The starting design was an 83-residue minibinder that laid a β-sheet and its adjoining loops against the target, a nuclear transport factor 2 family protein from Lactobacillales. All structures and binding outcomes described here were computed, and none was measured.

Target sequence: MTEQLLEKHFRQVNRAMVDQDIDTLEVLLDKEMSLIHMTGYVQPKAEWLADIASGQMSYFSSTHEKVENVKIEGNRAKMTSYDLVEASIWGSTRHTWRLKMDVHFEKKDGDWKIVKQIASTF

Starting binder sequence: NKEIIFEKGDVIYRLFLSEDPDRDAVELQYGDLLLVAKIVKDENGEKKIAAFSSKSLEDFSEKEKELFEEAVKLAKKIKEEFQ

Predicted structure:
């Protein structure tokens, strides 16, 4: 039940980023959320959402492969998600990124929020 | 907005120059490696490198590490070198 809810939550984030749905992203992501890129660059939520809104990060599709290593401890949770994401990053060549995402959640006011996303490849 | 494309050996370079200097970026493509880099400012106003790669850094070959360093240097100098 809760594992499926967390997986659904992250899939909603990926759908929202493809749809450029900033309002949904604001709700699903904690205000202090950061996205840690494969290079170690820590991108704040506000910068990531601005890049999506401006088209500097354009997401064309997201194909969900699987989730594993789900751990839930009280109001904190984490999981690993495997997704194929087609994107153009800062105007770059459109490329399908094989993303292994470590996703961290906190439950706040009865709702799960993503507080951190850590990207690597598979 | 302006895009400069050139090749050097087996590497394809794409430089994106924008009227907004905060949107300049550089892309290097080499085999299955795609690198994208730009300058961003942190909360203290200090410039740092933001970068994406199609591979994790620990999986880079020596050549790919050299290309990453080159992408960083180009991102720092893009307006100075190509205006």
């Amino acid at each position: 039940m809760t594992e499926q809810l967390l997986e659904k939550h992250f899939r909603q984030v990926n759908r929202a980023m493809v749809d450029q749905d900033i309002d949904t992203l604001e709700v699903l992501l904690d205000k202090e959320m950061s996205l840690i890129h494969m290079t170690g660059y820590v991108q704040p939520k506000a910068e990531w959402l601005a890049d999506i809104a401006s088209g500097q990060m354009s997401y064309f599709s997201s194909t969900h492969e699987k989730v594993e290593n789900v751990k839930i401890e009280g109001n904190r949770a984490k999981m690993t998600s495997y997704d194929l994401v087609e994107a153009s990053i800062w105007g770059s060549t459109r490329h399908t990124w094989r993303l292994k995402m470590d996703v961290h959640f906190e439950k706040k006011d009865g709702d799960w929020k993503i507080v951190k996303q850590i990207a690597s490849t598979f | 907005n302006k895009e400069i494309i050139f090749e050097k050996g087996d590497v394809i370079y794409r430089l994106f120059l924008s009227e907004d200097p905060d949107r300049d970026a550089v892309e290097l493509q080499y085999g299955d490696l795609l690198l994208v880099a730009k300058i961003v400012k942190d909360e203290n106003g200090e410039k740092k490198i933001a970068a994406f790669s199609s591979k994790s850094l620990e999986d880079f070959s020596e050549k790919e590490k050299e290309l990453f360093e080159e992408a960083v240097k180009l991102a720092k100098k893009i307006k100075e070198e190509f205006q």

The binder's fourth and fifth strands covered the target's H37, T39, Y41, W90, H95 and W97, with binder F52 at the center. Its second and third strands met the target loop from G91 to T93. Each trial mutated the baseline, the best design up to that point.

The first trial combined I49W+S54L. Binder I49 had grazed target Y41, while S54 rested against H95. The variant was predicted to bind far worse and had no reliable placement on the target. Tryptophan may have been too bulky for its strand, although this pair alone could not show that.

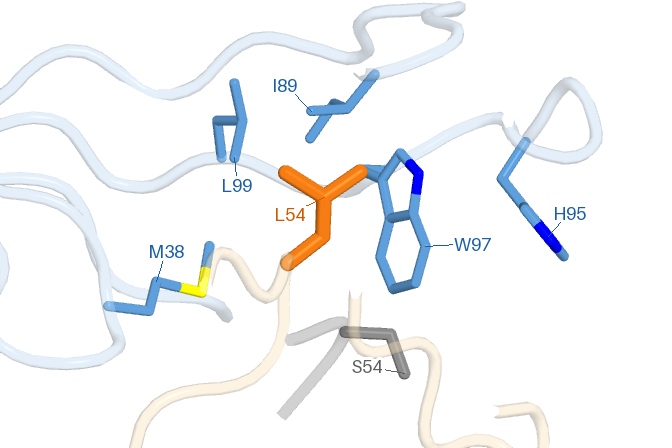
S54L near target H95 and W97, with the old side chain gray, the new one orange and target residues blue. Each close-up shows one of several predicted models, with close polar atoms joined by dashes; the text follows the consensus of the predictions, so the two can differ.

S54L was then tried alone, again replacing the loop serine beside target H95. Predicted binding was essentially unchanged, and the serine stayed. Leucine reached W97 as well as H95, and its tolerance here implicated I49W in the preceding loss.

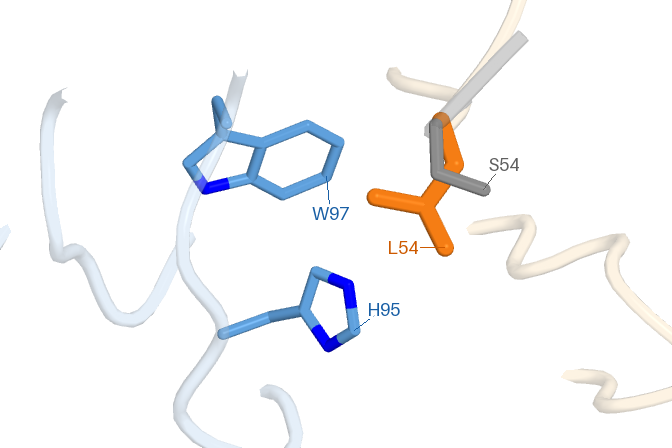
S54L with target H95 and W97.

E27R+L57Q altered a binder glutamate hydrogen-bonded to target T93, including its backbone, and a leucine lying against T39. This was a far poorer predicted binder, with no dependable pose. Either reversing the charge or making a hydrophobic contact polar could have been responsible.

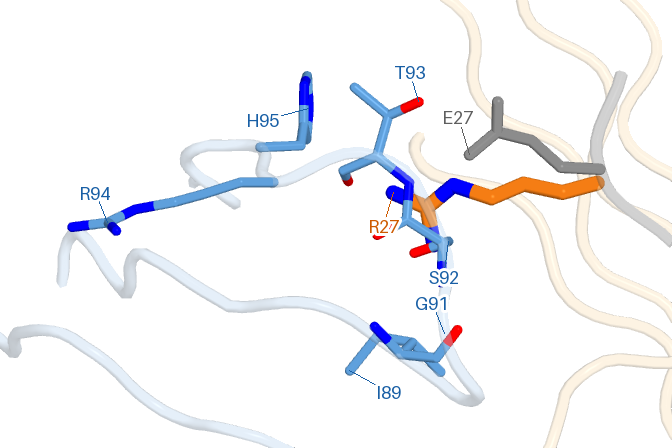
E27R, overlaid on the earlier pose, near target S92 and T93.

F52H replaced the binder's central phenylalanine, which touched target H37, M57, I89, W90 and W97. The variant was predicted to bind about as well and was not kept. Histidine gave up M57 but hydrogen-bonded to H37, perhaps an even trade.

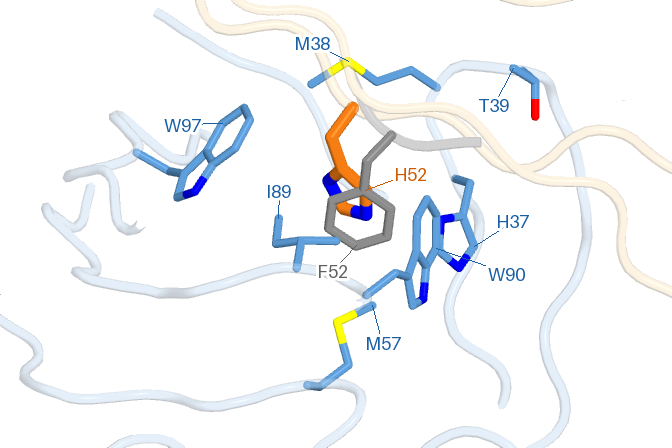
F52H among target H37, M57, I89, W90 and W97.

In K48Y+S54N, the binder's lysine had lain against target Y41 and its serine against H95. The pair gave a better predicted binder and became the baseline. Tyrosine retained the Y41 contact, asparagine only brushed its neighbors, and the backbone of binder I49 gained a hydrogen bond to T39. Aromatic packing or better strand seating might have helped, but neither mutation was isolated.

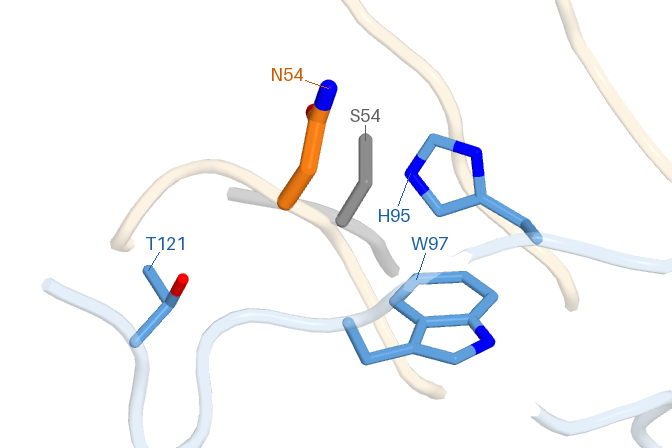
S54N near target H95, W97 and T121.

L34F+S56L changed a binder leucine against target H95 and W97 and a serine that now scarcely reached T121. The design was predicted to bind better, and both mutations were carried forward. Phenylalanine kept the same partners, while the new leucine met M38 and S120. Together they plausibly buried more nonpolar surface.

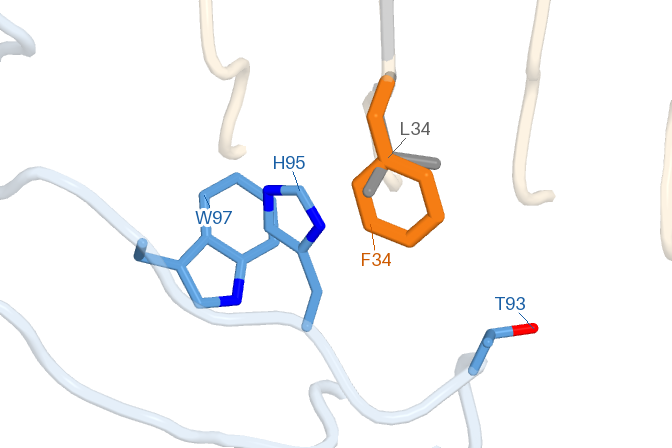
L34F beside target H95 and W97.

Q29L+K38E involved a binder glutamine marginally touching target T93 and a lysine lying along W90. Predicted binding was far worse, and no convincing complex emerged. Lysine's long, positively charged side chain generally suits a tryptophan face better than glutamate does, though Q29L may have contributed.

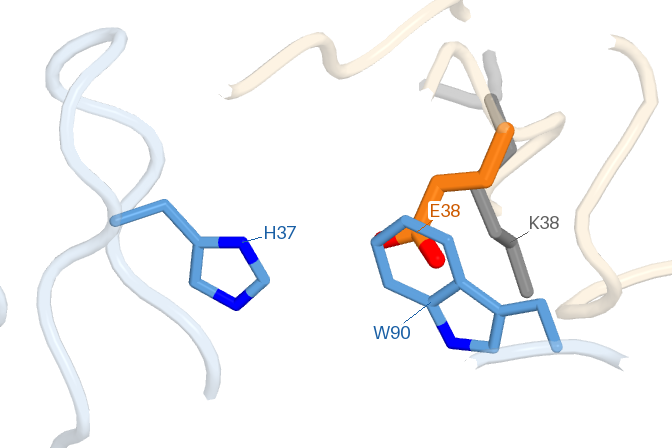
K38E, overlaid on the earlier pose, near target H37 and W90.

E27K by itself replaced the binder glutamate hydrogen-bonded to target T93. It made a far poorer predicted binder. Lysine bonded to the W90 backbone instead, while binder F16 lost G91 and S92, and F34 lost H95. The carboxylate apparently held this loop in register, accepting hydrogen bonds as lysine could not.

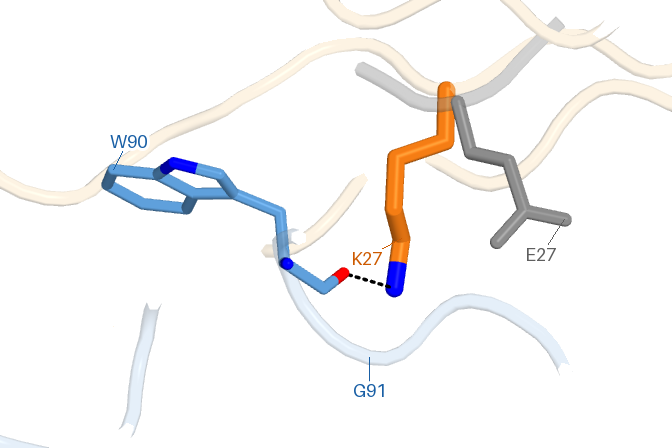
E27K near target W90 and G91, with the old binder overlaid on the new pose.

R23T+F34I changed binder residues touching target Q56 and the H95 and W97 rings, respectively. The prediction hardly moved, so the baseline stood. Both replacements kept those partners, suggesting that an aliphatic side chain could serve at position 34.

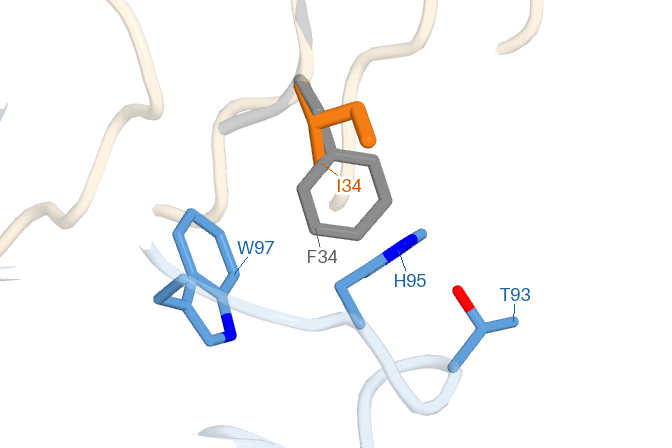
F34I beside target H95 and W97.

In F16H+A51M, binder F16 had covered target G91 and S92, and A51 had adjoined T39. The result was a comparable predicted binder and was set aside. Histidine added a hydrogen bond to the G91 backbone, and the methionine backbone bonded to H37. Such bonds may merely have replaced bonds to water.

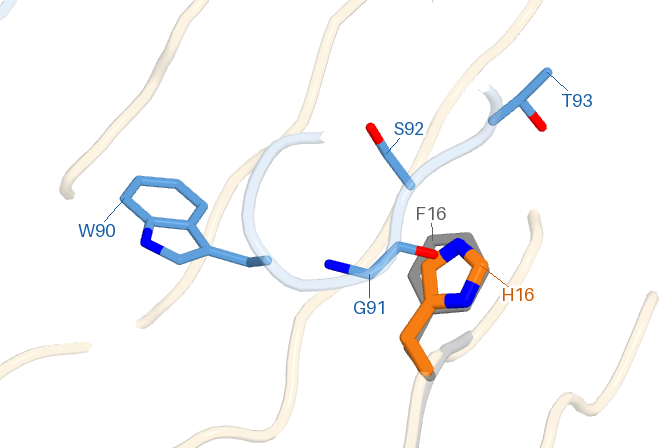
F16H against target G91 and S92.

A25F+F68L altered binder residues with only faint contacts, to target W90 and T39 respectively. The variant was predicted to bind worse. F25 spread across W90, G91 and S92, but binder F16 lost the latter residues, F52 lost W97, and L68 had no consistent target contact. The new ring may have displaced useful packing, or the smaller leucine may have weakened support from the binder's helix.

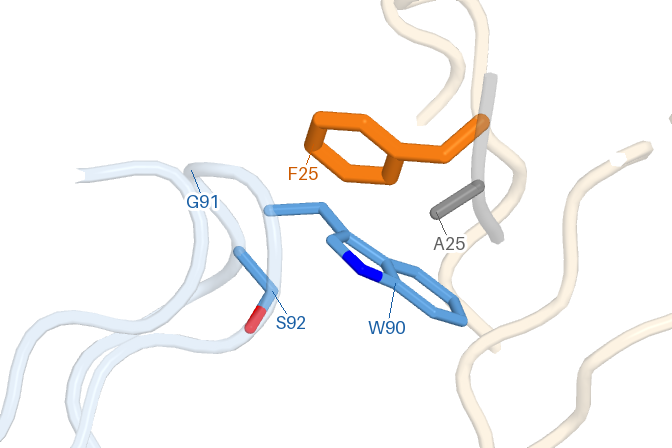
A25F beside target W90, G91 and S92.

V40R replaced a binder valine that just reached target Y41 and E47. It yielded a better predicted binder and was adopted. Arginine formed salt bridges with E47 and D51 on a target helix, and binder Y48 gained a hydrogen bond to E47. A long cation evidently suited an acidic patch that valine could not exploit.

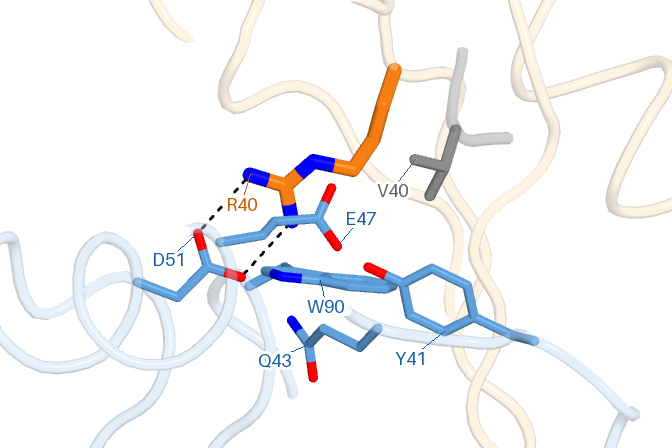
V40R with target Y41, E47 and D51.

S53K lengthened a binder serine in light contact with target M38, T39 and W97. This design was predicted to bind far worse. Lysine gained no firm contact, while binder K38 lost a hydrogen bond to Q56 and A50 left Y41. A long, charged residue may have fitted poorly here, though the contacts did not fully explain so large a loss.

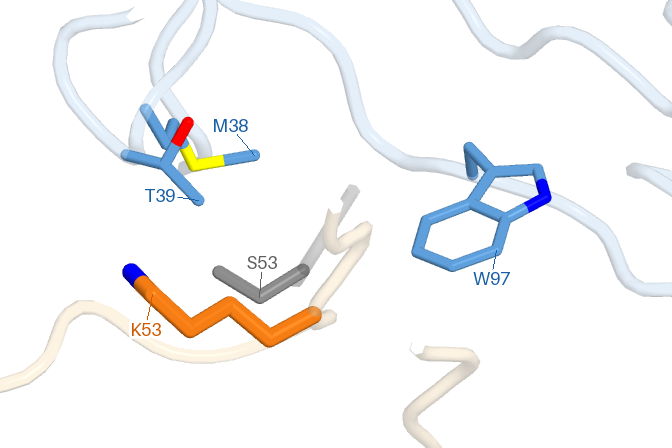
S53K near target M38, T39 and W97.

R14N shortened a binder arginine resting against target T93. Predicted binding stayed about level, and arginine was retained. Asparagine scarcely reached T93, implying that this contact contributed little.

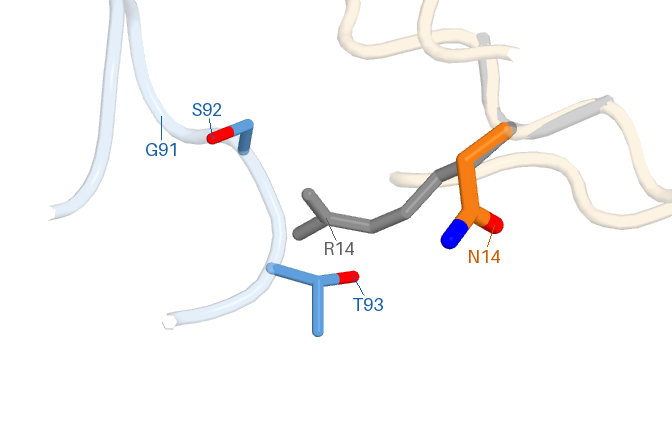
R14N near target S92 and T93.

R23N changed the binder loop residue beside target Q56. The variant was a similar predicted binder and was not adopted. Asparagine still touched Q56, although binder K38 lost its hydrogen bond there. As with R23T, the positive charge seemed dispensable.

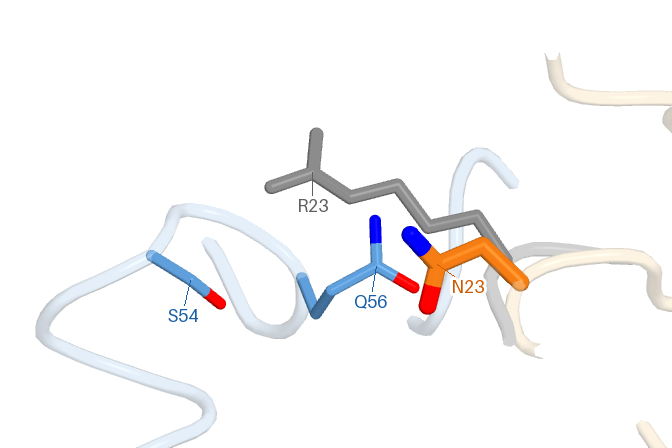
R23N near target S54 and Q56.

R14A+E27R changed the binder arginine touching target T93 and the glutamate hydrogen-bonded to it. The combination was a poorer predicted binder. Alanine made no lasting contact, and R27 still bonded to T93 but no longer to its backbone. Given the results for R14N and E27K, losing the glutamate was the likelier cause.

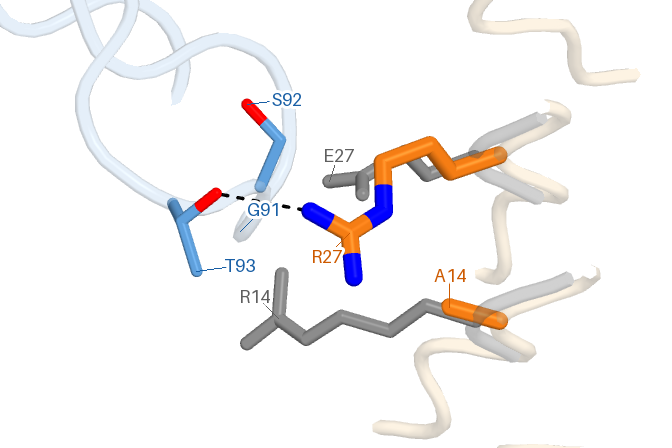
R14A+E27R near target G91, S92 and T93.

F16I+F52V replaced binder F16, by now only skimming target W90, and F52, which touched H37, Y41, M57, I89, W90 and W97. The design was predicted to bind better and became the baseline. Isoleucine restored contact with G91 and S92, while valine kept all but Y41 and M57. These β-branched residues favor strands and may have let the sheet sit more snugly, though their separate effects were unknown.

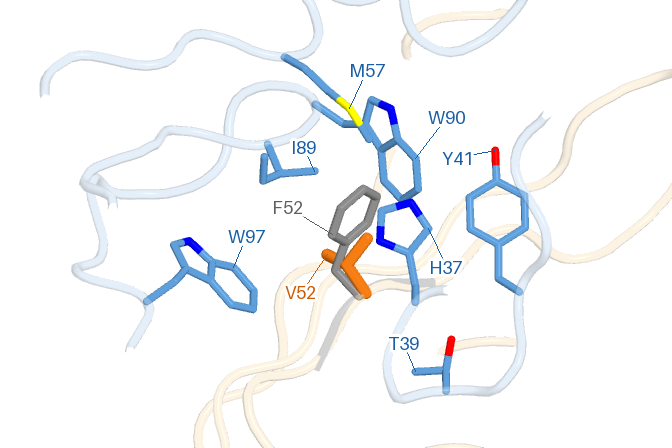
F52V among target H37, I89, W90 and W97.

F34M+L35R changed the binder ring against target H95 and W97 and a leucine just touching T39. The variant was a far poorer predicted binder, with no trustworthy pose. Since position 34 had accommodated leucine and isoleucine, the charge introduced at 35 was the stronger suspect, but it was not tested alone.

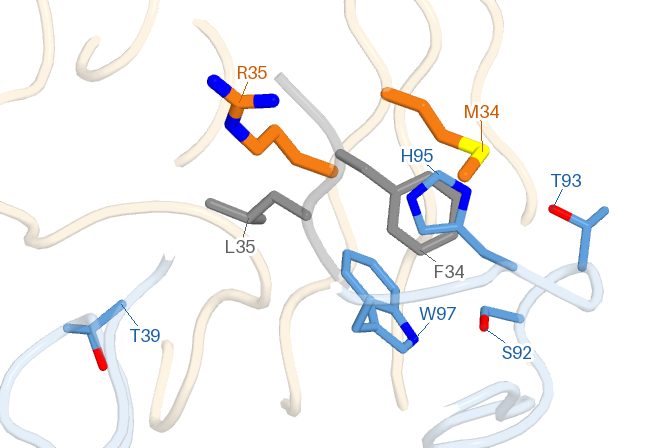
F34M+L35R near target T39, H95 and W97.

The best design overall carried F16I+L34F+V40R+K48Y+F52V+S54N+S56L. It had a confidently modelled interface and was predicted to bind far better than the starting design.

Final binder sequence: NKEIIFEKGDVIYRLILSEDPDRDAVELQYGDLFLVAKIRKDENGEKYIAAVSNKLLEDFSEKEKELFEEAVKLAKKIKEEFQ

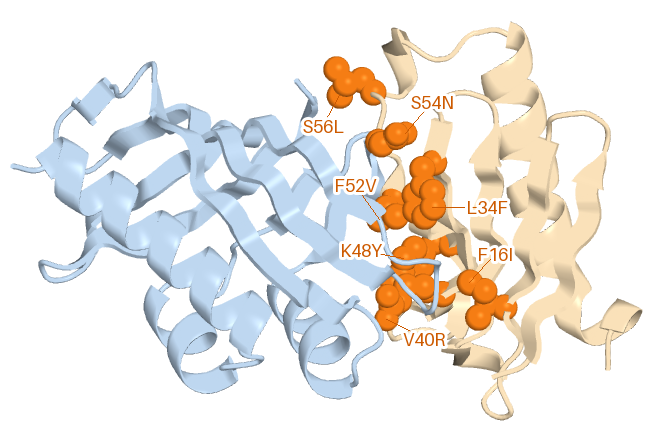
The final complex, with the target pale blue, the binder pale orange and side chains differing from the start as orange spheres.

Against this target, the predictions favored a largely hydrophobic binder sheet with polar anchors at its edges. Binder position 52 sat among target H37, I89, W90 and W97 and did not need a large ring. Hydrophobic residues suited position 34 against H95 and W97, 36 against W90, 16 against G91 and S92, and 56 and 57 against M38 and T39. The best-supported anchors were binder E27, hydrogen-bonded to target T93, and R40, paired with E47 and D51, with binder Y48 also bonding to E47 and K38 lying along W90. Binder positions 14 and 23 tolerated smaller polar residues. The predictions disfavored a positive charge at binder position 27 and lysine at 53. Less certainly, because these came in pairs, they argued against bulky rings at 25 and 49, arginine at 35 and glutamate at 38.